# Designing a nanobody against ImuA

The target is the translesion DNA synthesis-associated protein ImuA from Alteromonas.

Target sequence: MSALITHLKNKQLVWQASQQAQTAAAKIATGVAELDQALNGGFPKQGVVRINSVMGIGELKLCMPIIQQRQQDKRQLFVMAPPVQINAEMLIAHDIAIEQVFFVANDDKANQLWACEQCLKSGLCHTVLLWQSKLSLTQAKRLQVAAEQGDCLLLLFEYNSVAQPLPISLSMNLSREQDVLHINIAKQRGGWPVSDLTVKHTLNSIRQRYQTVAQPHTKNNIVALHAQR

Starting nanobody, numbered sequentially along the chain: DVQLVESGGGLVQPGGSLRLSCAASGDLSSILGMGWYRQAPGKQRELVATIIYNGVEHYADSVKGRFTISRDNAKNTVYLQMNSLRPEDTAVYYCNAMKFDPSGNLLGYWGQGTLVTVSS

In silico complex, binder last:
């Protein structure tokens, strides 16, 4: 009895320590304790993270701690097809090194996805932000593979999309009721889905920060623009 | 209109060293960065190291501490110094460059590859 119980406890304890150490090393905390617990430490360091919501409920603000941590890598942040203009003041307010930020303006959905895939697999970017909805399974798999190949994190913002299983690292649906953020973790690799996670998430109006037009860094950096520039 | 030519591959014993070179030519304006990938037989091409336009280096975890990327701007050449080589480093090594064209489109260029064999 005693020796058997000790054996089972030792086996169980070793298993748990190994799993926790491995999980902690692979994740980036969001700073929202309930979400980080549900994600077994936070966002993956590489791969695709899909965030589906209505526009303007704090979906980008939720990711700012992730971007802040990723920039310690010292590679570039690529911002692709943002739905509103993101200005330097907003990035500076979140301690983002604007000299490492590149904006890619391209109105063709296929070109945006191709450019995103190239950036992800290039190894030149620590993080890519992309705003696109209704990706096919093939498109999502290509982006996931590219992100893994290039050791890069893609934050994919979708608006008003239907639920569908995608072959990616993390998929979440967000909704907001005043200062309460409702989160459904539809899929996560190495973990279980989580329904109806509710967190307090104060929103400083992110729309107010989108209004500034010029980016001081972009005058000296590469910007993917149409030929008229 | 960027051409990349790799050289320096070969056969080496475990624990040995090799230095790869990637010479770039053509229209090199607006190069975002250059780097090295490798592909072992039956495997997908994987990142090894990159150097971006401002000199920042990045390394895959599997090579960090053993490999060093560097750049000679006068020669338009990027180097990969590979030390403490292991059999798992056996692969074809490809040079990569990415740049924006004058219209702002993102372009990627690849070399032909150079074989590195690490055998006991």
């Amino acid at each position: 009895m005693s020796a058997l119980i000790t054996h089972l406890k030792n086996k169980q304890l070793v298993w748990q320590a190994s799993q926790q150490a491995q999980t902690a090393a692979a994740k980036i905390a969001t700073g929202v304790a309930e979400l980080d617990q549900a994600l077994n430490g936070g966002f993956p360091k590489q791969g695709v993270v899909r965030i589906n919501s209505v526009m303007g409920i704090g979906e980008l603000k939720l990711c700012m701690p992730i971007i802040q941590q990723r920039q310690q890598d010292k590679r570039q942040l690529f911002v692709m097809a943002p739905p509103v203009q993101i200005n330097a003041e907003m990035l500076i307010a979140h301690d983002i090194a604007i000299e490492q930020v590149f904006f890619v303006a391209n109105d063709d959905k296929a070109n945006q996805l191709w450019a995103c895939e190239q950036c992800l697999k290039s190894g030149l970017c620590h993080t890519v932000l992309l705003w696109q909805s209704k990706l096919s399974l093939t498109q999502a798999k290509r982006l996931q593979v590219a992100a893994e190949q290039g050791d890069c994190l893609l934050l994919l913002f979708e608006y008003n999309s239907v639920a569908q299983p995608l072959p990616i690292s993390l998929s979440m649906n967000l909704s907001r009721e005043q200062d309460v953020l409702h989160i459904n973790i539809a899929k996560q690799r190495g973990g279980w889905p989580v329904s109806d996670l509710t967190v307090k998430h104060t929103l400083n109006s992110i729309r107010q920060r989108y209004q500034t037009v010029a980016q001081p860094h972009t005058k000296n950096n590469i910007v993917a623009l149409h030929a008229q520039r | 209109d960027v051409q990349l030519v790799e050289s320096g591959g070969g056969l080496v014993q475990p624990g040995g060293s090799l230095r790869l070179s990637c010479a770039a030519s053509g229209d090199l304006s607006s190069i975002l960065g250059m780097g090295w990938y490798r592909q072992a037989p039956g495997k997908q091409r994987e990142l090894v190291a990159t150097i971006i336009y401002n000199g920042v280096e990045h390394y895959a975890d599997s090579v960090k501490g053993r490999f060093t990327i560097s750049r000679d701007n006068a020669k338009n050449t990027v180097y990969l110094q590979m030390n403490s080589l292991r059999p798992e480093d056996t692969a074809v090594y490809y040079c990569n460059a990415m740049k924006f064209d004058p219209s702002g489109n993102l372009l990627g260029y690849w070399g032909q590859g150079t074989l590195v064999t690490v055998s006991s």

All structures and outcomes here are computed predictions, and none has been measured in an experiment.

## Round 1

Four nanobody replacements, S30->G, L32->G, G33->Y and T50->S, are together predicted to impair binding severely. Originally, L32 in CDR1 rests against the target's L124, and T50 in CDR2 hydrogen-bonds to the backbone of target G123. The variant has no reliable placement, so the cause is unresolved, though glycine cannot supply leucine's hydrophobic contact.

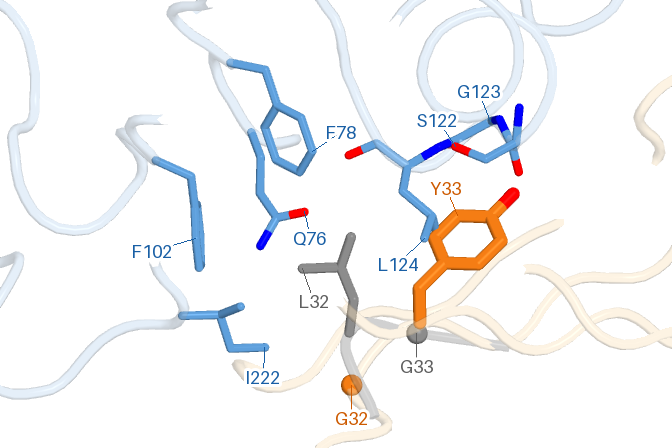
L32->G and G33->Y near target F102, G123 and L124, overlaid on the earlier pose, with old side chains gray, new ones orange and target residues blue. In every panel, a dashed line is a polar contact in that particular model; some don't hold up in repeat predictions, and the text doesn't count them.

## Round 2

With Y53->S and V56->A in CDR2, predicted binding is essentially unchanged. Serine gives up the tyrosine's contact with target F102, while alanine still reaches target K74. The nanobody's H58 also loses its hydrogen bond to target R75. These contacts appear dispensable here, but the starting design stays.

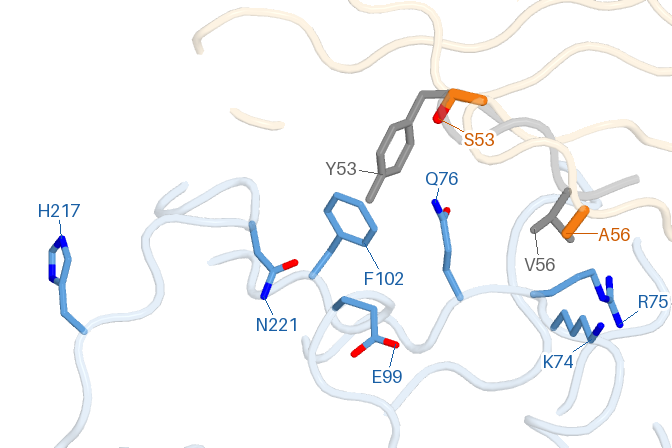
Y53->S and V56->A with target K74, R75 and F102.

## Round 3

M98->L and L107->D in CDR3 leave the modelled interaction about as strong as before. Leucine keeps methionine's contact with target L124, trading S122 for Q118 and C119, and aspartate hydrogen-bonds to target W114. Losses at the nanobody's L32 and H58 may offset these gains. Neither replacement is kept.

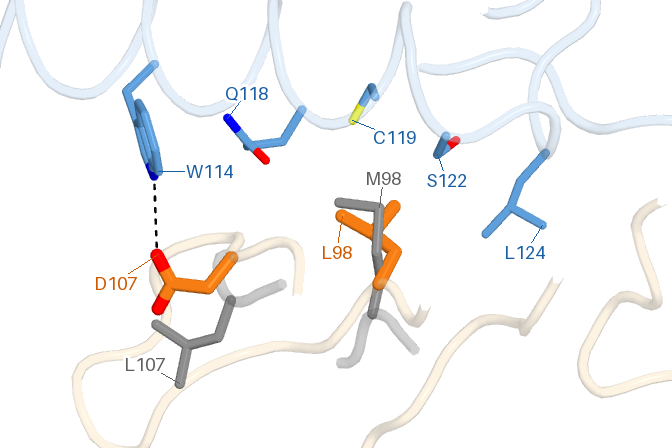
M98->L and L107->D with target W114, Q118, C119 and L124.

## Round 4

Combining L32->F in CDR1 with F100->P in CDR3 gives a far poorer predicted binder. The original residues touch target L124 and I222, respectively, but the variant finds no convincing pose. Phenylalanine adds bulk and proline constrains the backbone, and either could be responsible.

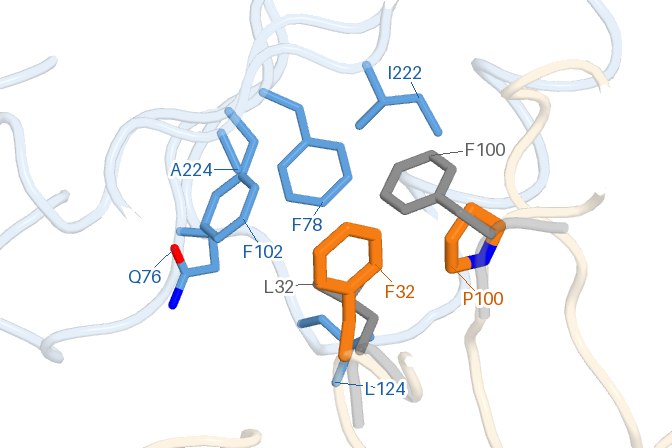
L32->F and F100->P with target F102, L124 and I222.

## Round 5

I52->W, alone, is predicted to destabilize the complex greatly. This CDR2 isoleucine sits against target Q76 and L124, and with tryptophan the nanobody can no longer be placed with confidence. The large double ring probably does not fit, and the starting design remains the best design so far.

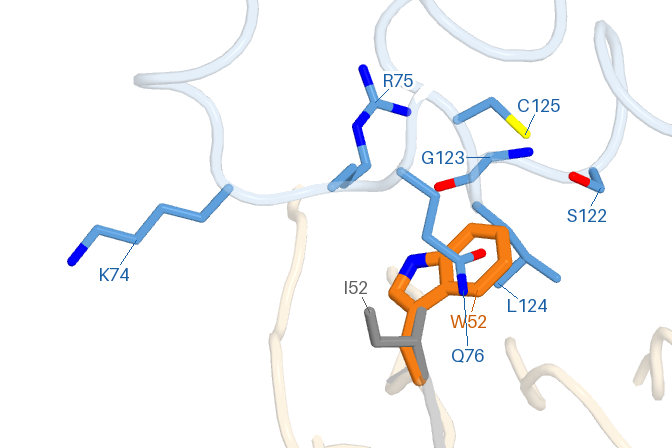
I52->W near target R75, Q76 and L124, overlaid on the earlier pose.

## Round 6

With F100->L in CDR3, the modelled interaction gets much stronger. Phenylalanine touched target I222, whereas leucine meets target F102, and the pose shifts. The nanobody's L32 leaves target L124 and lies against F78 and F102. Its Y53 gains a hydrogen bond to the backbone of target E99, while its Y37 loses those to K121 and S122.

The smaller, still hydrophobic side chain may let the nanobody settle against the two target phenylalanines. This becomes the best design so far.

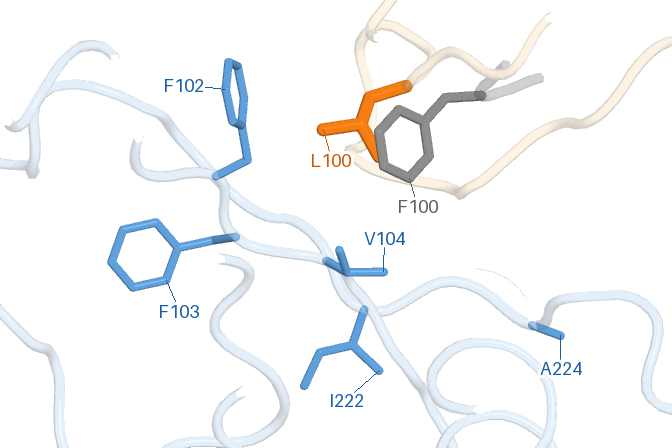
F100->L with target F102, V104 and I222.

## Round 7

L32->I, V56->A, L100->A and G104->T yield a design predicted to bind far worse. Position 32 keeps its aromatic partners, and position 56 still meets target K74. In CDR3, however, alanine leaves target F102 for V223, and threonine loses glycine's backbone hydrogen bond to target A105. These two losses are plausible causes, though neither is isolated, and the set is dropped.

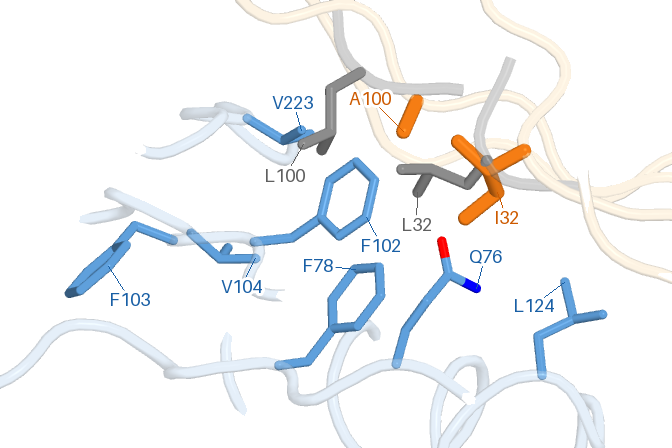
L32->I and L100->A with target F78, F102, L124 and V223.

## Round 8

I52->T and G104->N are predicted to improve binding. In CDR2, threonine gives up a contact with target R75 but still fits against Q76 and L124. In CDR3, asparagine retains the backbone hydrogen bond to target A105 and uses its side-chain amide to add one to the backbone of target F103.

The nanobody's L32 and Y37 also gain hydrogen bonds, to target Q76 and S122 respectively. Credit cannot be divided between the replacements, and both enter the best design so far.

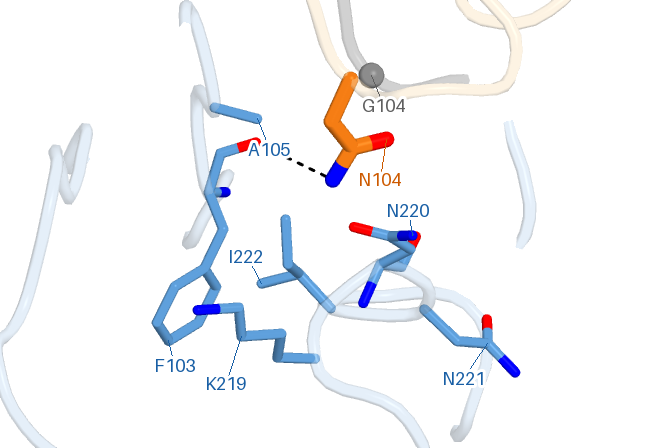
G104->N with target F103 and A105.

## Round 9

After L32->M, G33->N, Y53->N and N105->R, the modelled interaction gets weaker. The pose is different, with both new CDR1 residues against target L124. Position 32 loses its hold on target Q76, F78 and F102, and neither N53 nor R105 of the nanobody finds a steady partner. Leaving the aromatic patch may be the cost, and the round 8 design stays.

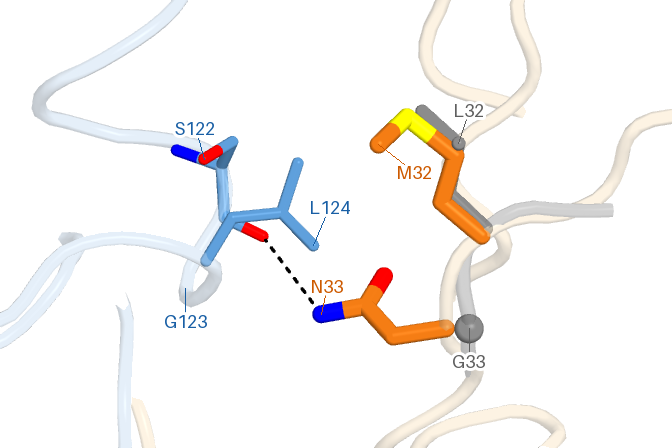
L32->M and G33->N near target S122, G123 and L124, with the old nanobody overlaid on the new pose.

## Round 10

V56->Y in CDR2 and S103->V in CDR3 are predicted to weaken binding sharply. Valine 56 lay against target K74 and R75, while tyrosine meets D73 and R75. Position 103 only grazes the target either way, but its neighbour N104 loses the hydrogen bond to target F103. Bulk at 56 or a disturbed CDR3 could explain the result, and both replacements are discarded.

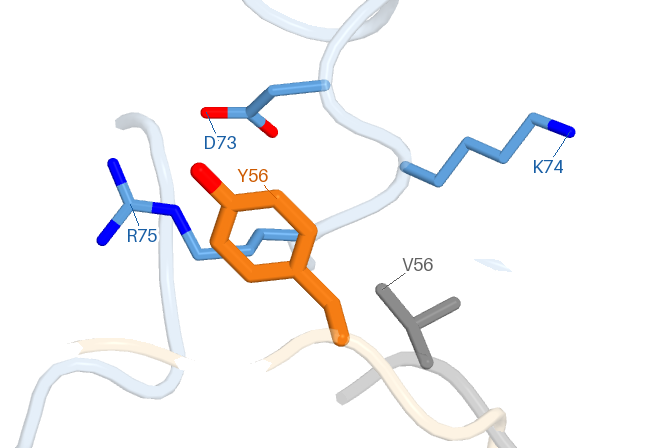
V56->Y with target D73, K74 and R75.

## Round 11

The CDR3 pair L100->Q and N104->Y makes a much poorer predicted binder. Glutamine hydrogen-bonds to the backbone of target F103 but gives up leucine's contact with F102. Tyrosine loses both of asparagine's hydrogen bonds, to target F103 and A105. One new polar contact apparently cannot make up for these losses, and the pair is not kept.

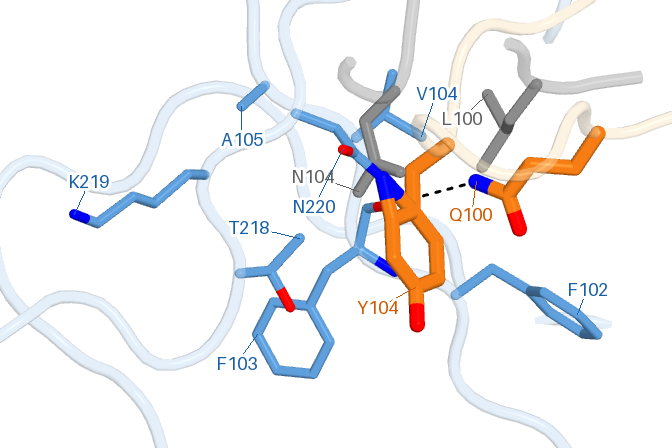
L100->Q and N104->Y with target F102, F103 and A105.

## Round 12

L32->V makes little difference to predicted binding. Valine still touches target F78 and F102, although the backbone hydrogen bond to target Q76 disappears. A shorter hydrophobic side chain seems sufficient in this CDR1 position, but leucine stays.

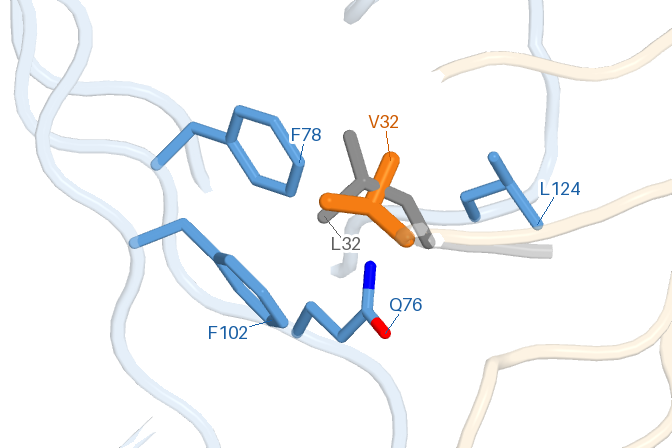
L32->V with target Q76, F78 and F102.

## Round 13

Y53->F, N54->Q, M98->L and G108->S are predicted to stabilize the complex. In CDR3, serine adds a contact with target W114 that glycine lacked, while leucine keeps target L124 but lets go of Q118 and S122. In CDR2, position 53 leaves target F102, and both new residues only brush the surface.

The W114 contact may help, but the contacts do not fully explain the gain. All four replacements join the best design so far.

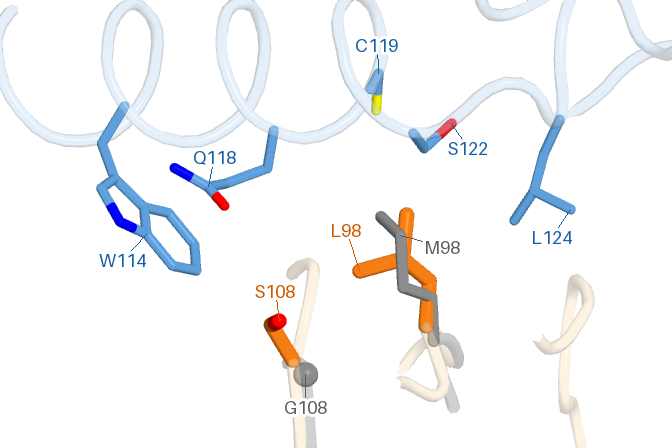
M98->L and G108->S with target W114, Q118, S122 and L124.

## Round 14

With L32->S, T52->W, N105->Y and S108->E, the nanobody is predicted to bind much worse. No dependable pose emerges. The replaced residues touched the target at F78 and F102, Q76 and L124, N106, and W114, respectively. Tryptophan at 52 is a likely contributor, given its effect alone in round 5, and the set is dropped.

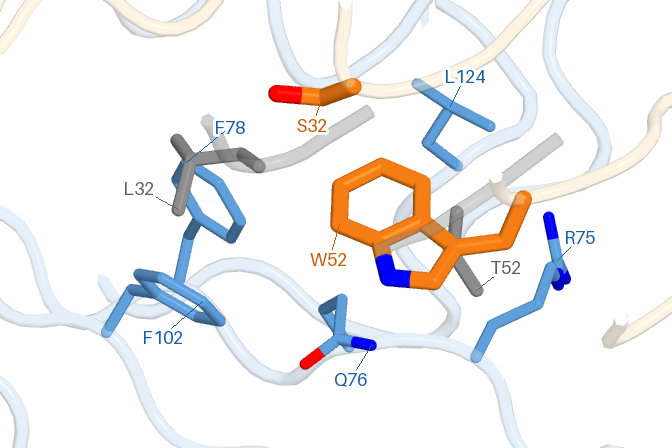
L32->S and T52->W with target Q76, F78, F102 and L124.

## Round 15

F53->I leaves predicted binding about where it was. Both side chains merely skim the target near Q76, and a new hydrogen bond from the nanobody's Q54 to that residue brings no clear benefit. Position 53 appears peripheral, and phenylalanine stays.

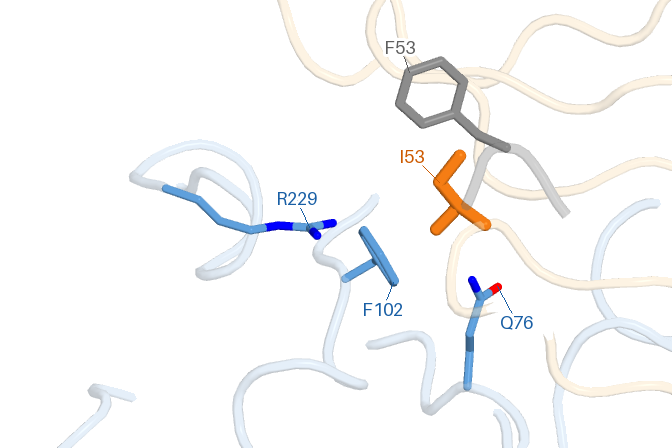
F53->I with target Q76 and F102.

## What ImuA wants from a binder

The best design overall comes from round 13 and carries I52->T, Y53->F, N54->Q, M98->L, F100->L, G104->N and G108->S. It has a confidently modelled interface and is predicted to bind far better than the starting nanobody.

Final sequence: DVQLVESGGGLVQPGGSLRLSCAASGDLSSILGMGWYRQAPGKQRELVATITFQGVEHYADSVKGRFTISRDNAKNTVYLQMNSLRPEDTAVYYCNALKLDPSNNLLSYWGQGTLVTVSS

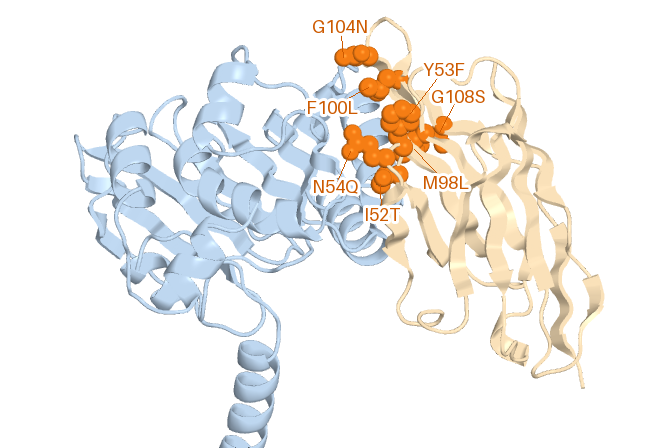
The final complex, with the target pale blue, the nanobody pale orange and side chains that differ from the start as orange spheres.

The predictions favor moderately sized hydrophobic side chains along the target's nonpolar surface. Leucine or valine at nanobody position 32 covers target F78 and F102, and methionine or leucine at 98 meets target L124. Leucine at 100, which ends up against target V104, is the only replacement that brings a large predicted gain by itself. The nanobody's L106 lies along the target helix at W114, A115, Q118 and C119, with its S108 also touching W114.

The favored designs also hydrogen-bond to exposed target backbone: nanobody Y37 to S122, T50 to G123, and N104 to F103 and A105. In CDR2, they keep a compact threonine at 52 against target Q76 and L124, while V56 and H58 sit against target R75. Position 53 tolerates varied side chains.

The clearest thing to avoid is tryptophan at 52. The predictions also disfavor proline, alanine or glutamine at 100, threonine or tyrosine at 104, and tyrosine at 56, although each of these appears only alongside other replacements.